Changes to a minibinder against a sensor histidine kinase

The target, a sensor histidine kinase from an uncultured Clostridium sp., possibly a single domain: ERVNLKLTEDIERERNIEKERREFIELLQLTEKENSMVKCKKEYVNLTNLINEIAYELKYFIEEKSINIQIDLEKDIIVEGDSNLIKKAFTNIIKNAITHTPRGEHIIIKGELHKITVENTGVIIEKNQLAKVFDAFYRVDKSRNRKTGGTGLGLYIVKTIFDKHGNIKYKMNSKENSVEFVVEF

The starting binder, 65 residues long: QHEEQIEFLAEQVEDIPPEDREEYERKLERLRREVKGASPSEGFRLLVLFAFELELYDERARRRQ

The binder met the target with its first and third helices. Helix 1 lay against target loops bearing F137, R139 and R146. Helix 3 ran from a hydrophobic patch around the target's F24, L28, F137 and L153 toward its charged R13, E20 and R21. All structures and binding outcomes here were computed, not measured.

The first candidate changed F to Y at position 44, in helix 3, and appeared in the model to bind no better or worse. F44 had packed against target A136 and Y156. The tyrosine variant could not be placed reliably, leaving the hydroxyl's role unknown.

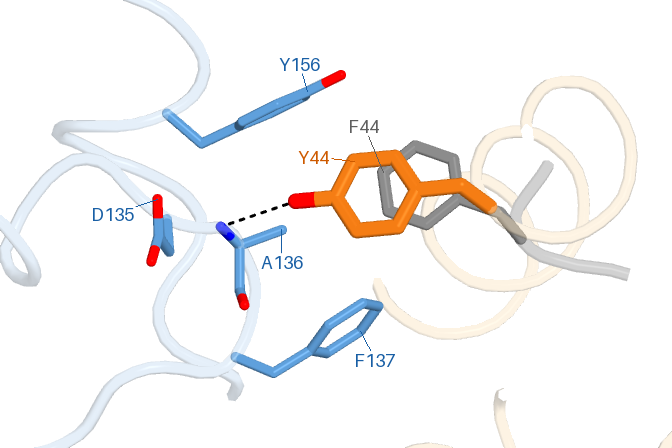
F to Y at 44 near target A136, F137 and Y156, with the old side chain gray, the new orange and target residues blue. Only one of the repeated predictions is pictured each time, with dashes for its possible hydrogen bonds; the text counts only contacts that most of the models share.

With L to G at position 56 and E to K at 59, predicted affinity held steady. Glycine gave up most of the packing against target R21, while lysine traded a like-charge approach to target E20 for packing on I17. The effects may have offset each other.

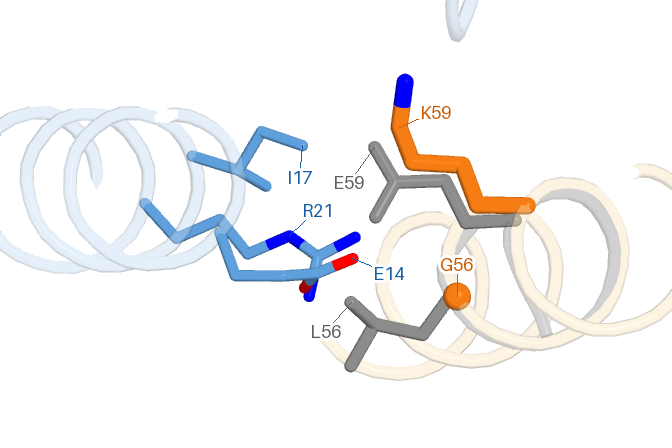
L to G at 56 and E to K at 59 near target E14, I17 and R21.

For A to E at position 51, F to H at 52 and L to K at 56, the computed binding call was about unchanged. The binder shifted: E51 kept target F137 and T151 but lost L153, H52 left target E20 and F24 to hydrogen-bond with R21, and K56 found no lasting partner.

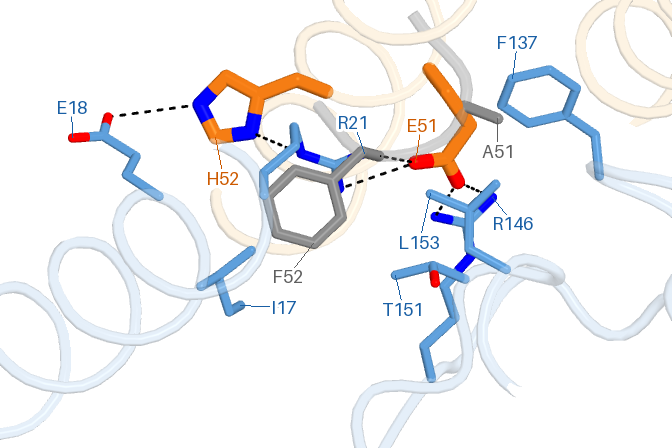
A to E at 51 and F to H at 52 near target R21, F137 and T151.

Predicted binding after E to Y at position 59 was on par with the parent sequence, still the starting design. Tyrosine hydrogen-bonded to target D10 and packed on R13 and I17, but the binder moved and its L49 left the hydrophobic patch.

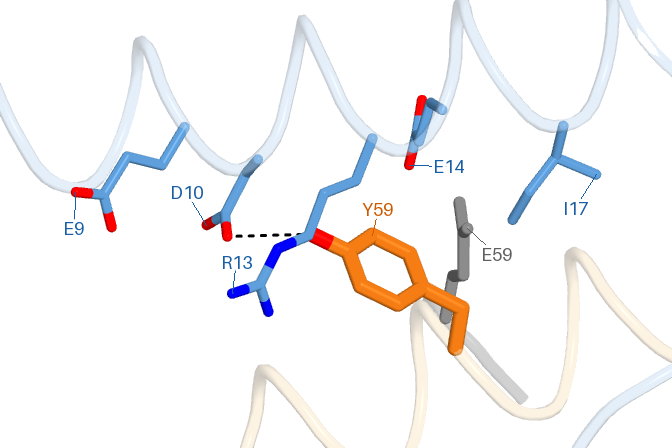
E to Y at 59 near target D10, R13 and I17.

D to L at position 15, in helix 1, was beneficial for modelled binding. Aspartate had only grazed target R146, whereas leucine packed on N145. Binder Q12 gained a backbone hydrogen bond to target R146, and binder R60 a salt bridge to target E14. A nonpolar side chain may have settled better against this loop. The candidate became the parent sequence.

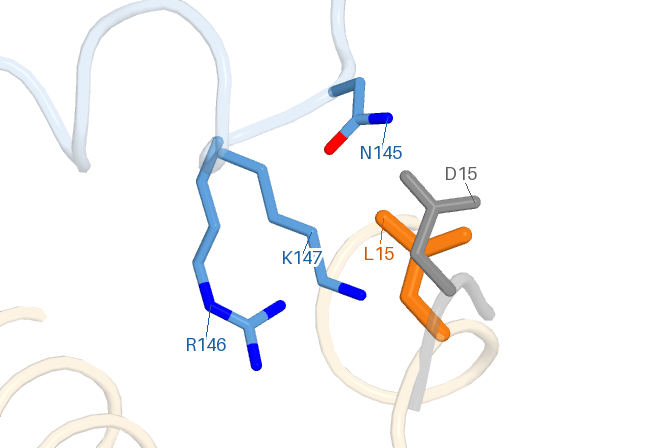
D to L at 15 near target N145, R146 and K147.

Once Q to D at position 12 and L to R at 56 were introduced, predicted binding weakened. Q12 had hydrogen-bonded to the target backbone at R144 and R146, and L56 had packed on target I17, E20 and R21. No dependable pose emerged to show what replaced these contacts.

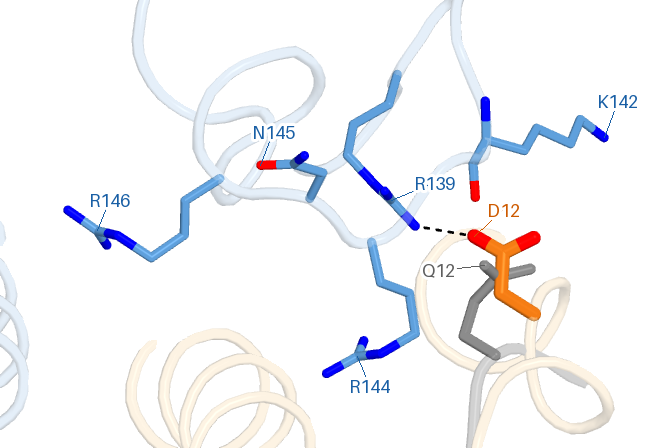
Q to D at 12 near target R144, N145 and R146.

F to Y at position 8, Q to S at 12 and L to R at 56 appeared to improve binding in the model. In a shifted pose, the ring at 8 moved from target R139 and T151 to F137 and Y138, and hydrogen-bonded to D135, as its new hydroxyl would allow. S12 only brushed target R139, while R56 formed a salt bridge with target E18 despite nearby R21. All three changes entered the parent sequence, with none individually credited. R56 had also appeared in the previous candidate, so its value may depend on its companions.

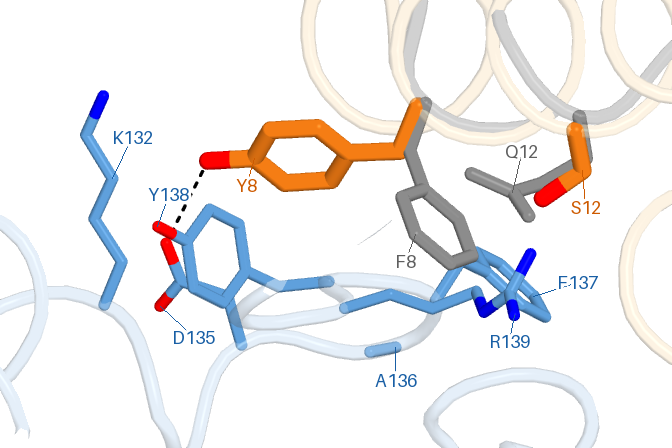
F to Y at 8 and Q to S at 12 near target D135, F137, Y138 and R139.

With Y to F at position 8, L to D at 15 and F to P at 44, predicted affinity fell sharply, and the pose was uncertain. The changes removed the hydroxyl facing target D135, the leucine now lying on K142, and the ring against L28, A136, F137 and Y156. Proline could also have disturbed helix 3.

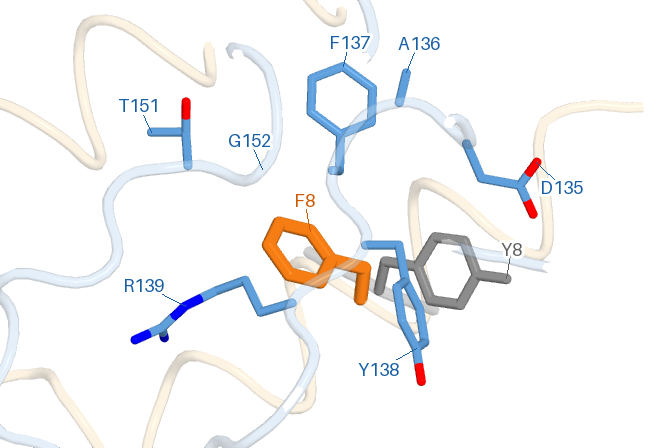
Y to F at 8 near target D135, F137 and Y138.

For E to D at position 55 and D to M at 58, the computed call was much weaker. The shorter acid still hydrogen-bonded to target T151 but lost the salt bridge to R21. Neither residue at 58 held a steady contact. The binder shifted and its Y8 left target D135, so the damage may have spread beyond helix 3.

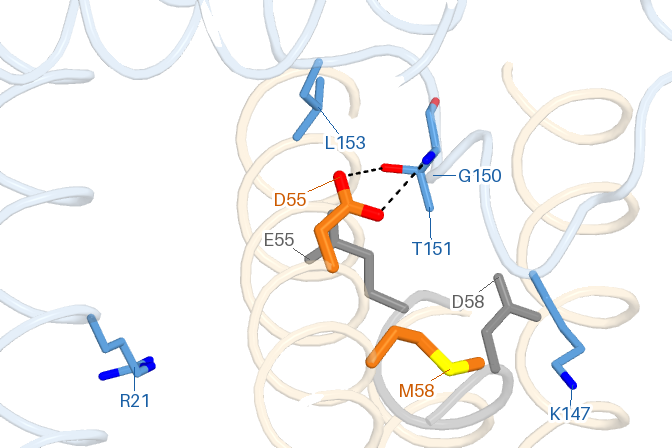
E to D at 55 and D to M at 58 near target R21, G150 and T151.

Predicted binding after Q to N at position 5 was far worse than that of the parent sequence. Both amides packed on target F137, but with the shorter one the binder moved and its Y8 lost target D135 and Y138. Glutamine's extra methylene perhaps helped seat helix 1.

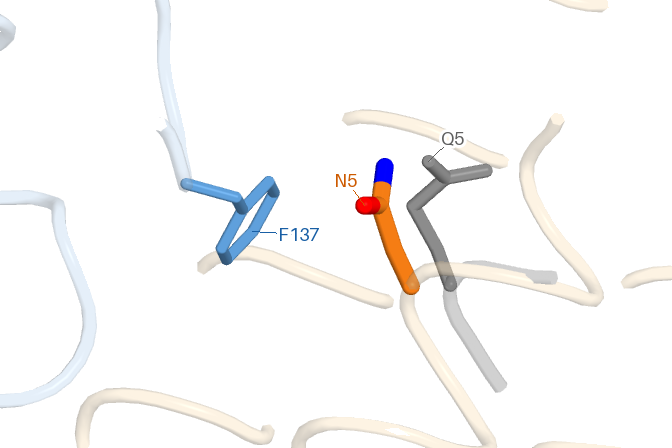
Q to N at 5 beside target F137.

Y to D at position 8, F to L at 44 and A to Q at 51 were together harmful to modelled binding. D8 had no stable partner, L44 kept only target Y156, and Q51 only target T151. All three positions lost target F137, suggesting that covering this ring mattered.

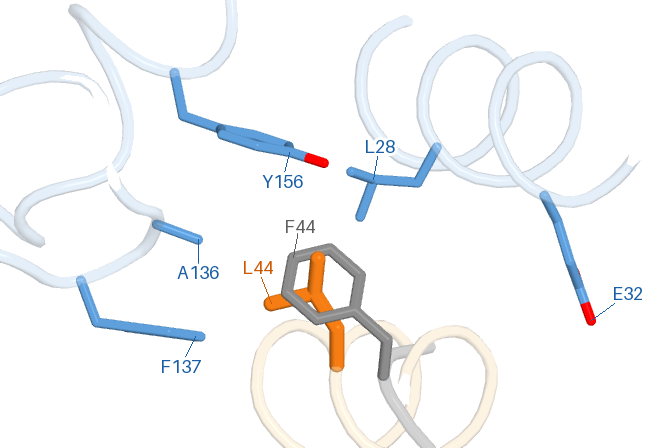
F to L at 44 near target L28, A136, F137 and Y156.

Once Q to F at position 5, L to W at 15 and D to E at 58 were introduced, the binder was predicted to be far weaker. Q5 had rested on target F137 and L15 on K142, while D58 had no regular partner. The larger rings may have crowded helix 1, but the pose was too uncertain to tell.

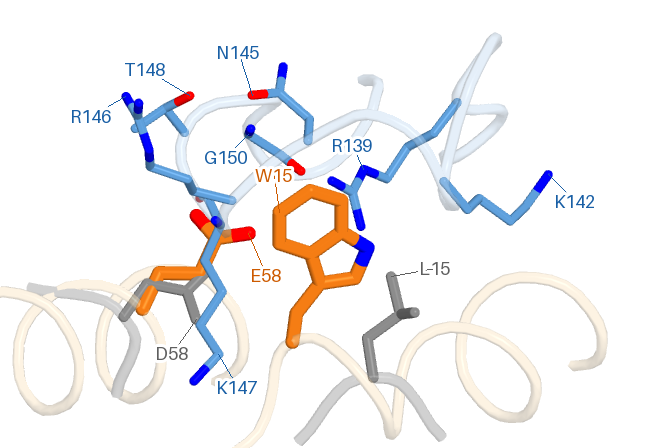
L to W at 15 and D to E at 58 near target K142, R146 and K147.

L to M at position 15 and L to D at 49 appeared to strengthen binding in the model. Flexible methionine kept target K142 and reached S143. Position 49 exchanged a glancing contact with target I25 for a salt bridge to R21, suggesting that an acid suited this edge of the hydrophobic patch. Both changes, tested only together, passed into the parent sequence.

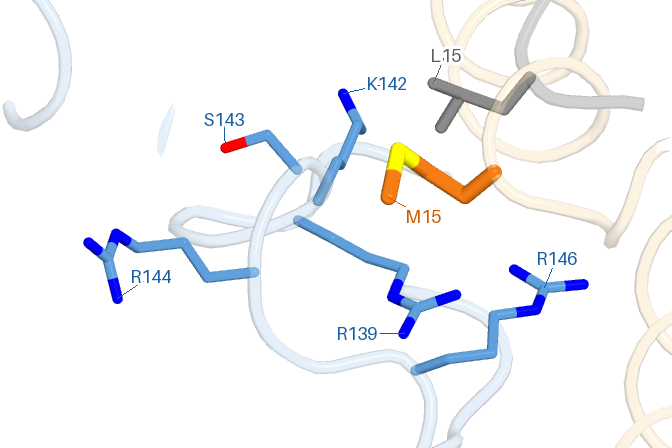
L to M at 15 near target K142 and S143.

With E to K at position 4, Y to L at 8 and R to W at 60, predicted affinity fell. K4 turned a like-charge approach to target D135 into a salt bridge, but L8 lost target K132 and the hydrogen bond to D135. W60 gave up a faint contact with target E14. The new charge pair may not have repaid the loss of tyrosine.

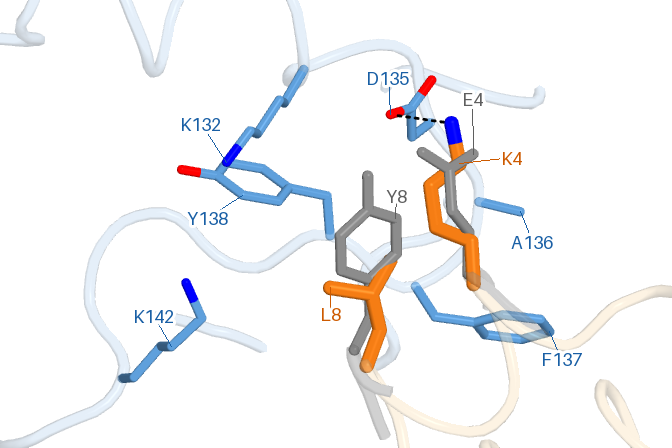
E to K at 4 and Y to L at 8 near target K132, D135 and F137.

For E to R at position 23, in helix 2, and S to D at 39, in a loop, the computed call was essentially unchanged. Neither position steadily touched the target before or after.

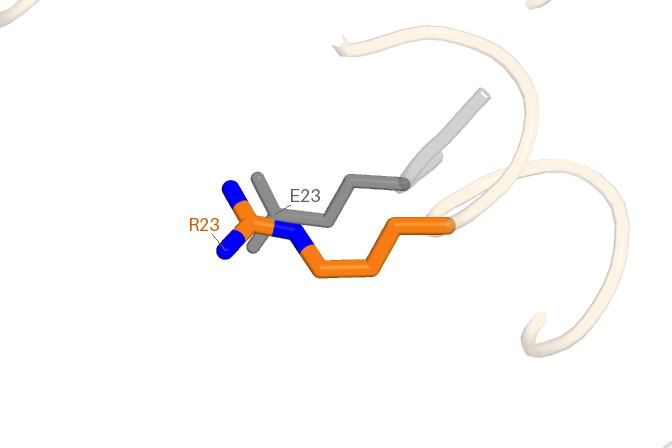
E to R at 23, with no target residue close enough to draw.

Predicted binding after S to D at position 39 alone also matched the parent sequence, consistent with its lack of lasting contacts.

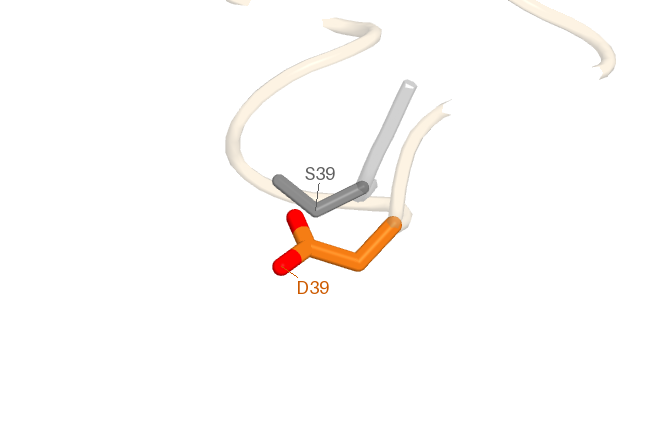
S to D at 39, with no target residue close enough to draw.

L to K at position 47, Y to I at 57 and R to I at 62 were very harmful to modelled binding. K47 still packed on target F137 but brought a charge beside that ring. I57 lost a light touch on target R146, and I62 could not keep arginine's hydrogen bond to the target's K147 backbone. Binder E11 also lost its salt bridge to target K142.

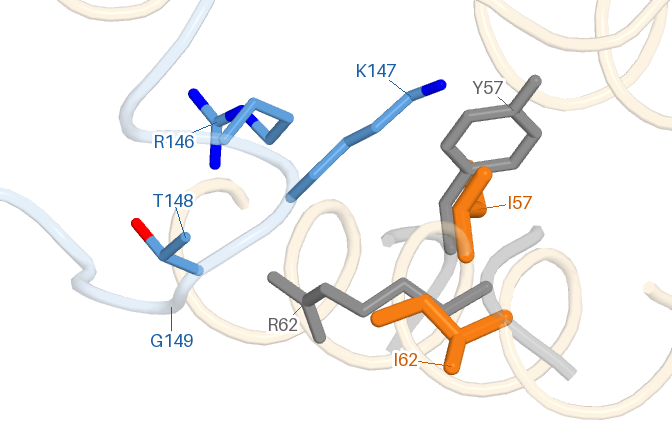
Y to I at 57 and R to I at 62 near target R146 and K147.

Once L to W at position 47 and Q to W at 65 were introduced, predicted binding became far weaker. W47 still met target F137, but binder Q5 lost that ring and binder F44 lost target F24, perhaps through crowding. The terminal W65 lost only a slight contact with target K147.

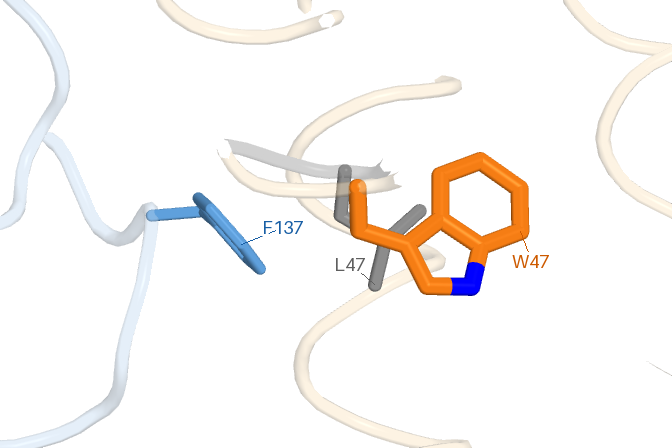
L to W at 47 beside target F137.

The best design carried Y8, S12, M15, D49 and R56. Its modelled interface was confident, and it was predicted to bind far better than the start.

Final sequence: QHEEQIEYLAESVEMIPPEDREEYERKLERLRREVKGASPSEGFRLLVDFAFELERYDERARRRQ

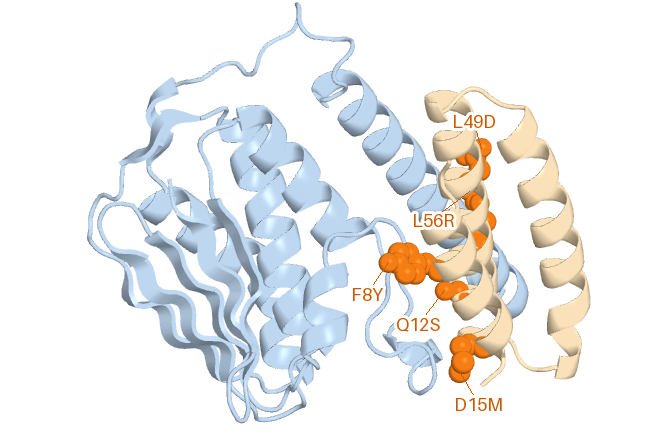
The final complex, with the target pale blue, the binder pale orange and side chains differing from the start as orange spheres.

The predictions favored enclosing target F137 with binder Q5, Y8, L9, F44, L47, V48 and A51. They preferred glutamine's length at 5, a tyrosine reaching target D135 at 8, and leucine or methionine at 15 against the loop around target K142. An aromatic ring at 44 suited the hydrophobic patch. Around this core, the favored design paired opposite charges: binder E11 with target K142, D49 with R21, R56 with E14 and E18, D58 with R146, E59 with R13, and R63 with D10. Binder R62 held the target's K147 backbone.

The clearest predicted change to avoid was shortening Q5 to asparagine. Other warnings came only from combined changes: removing tyrosine at 8, proline or leucine at 44, lysine or tryptophan at 47, shortening E55, large rings at 5 and 15, and losing R62. Charge changes at 23 and 39, off the interface, offered no predicted gain.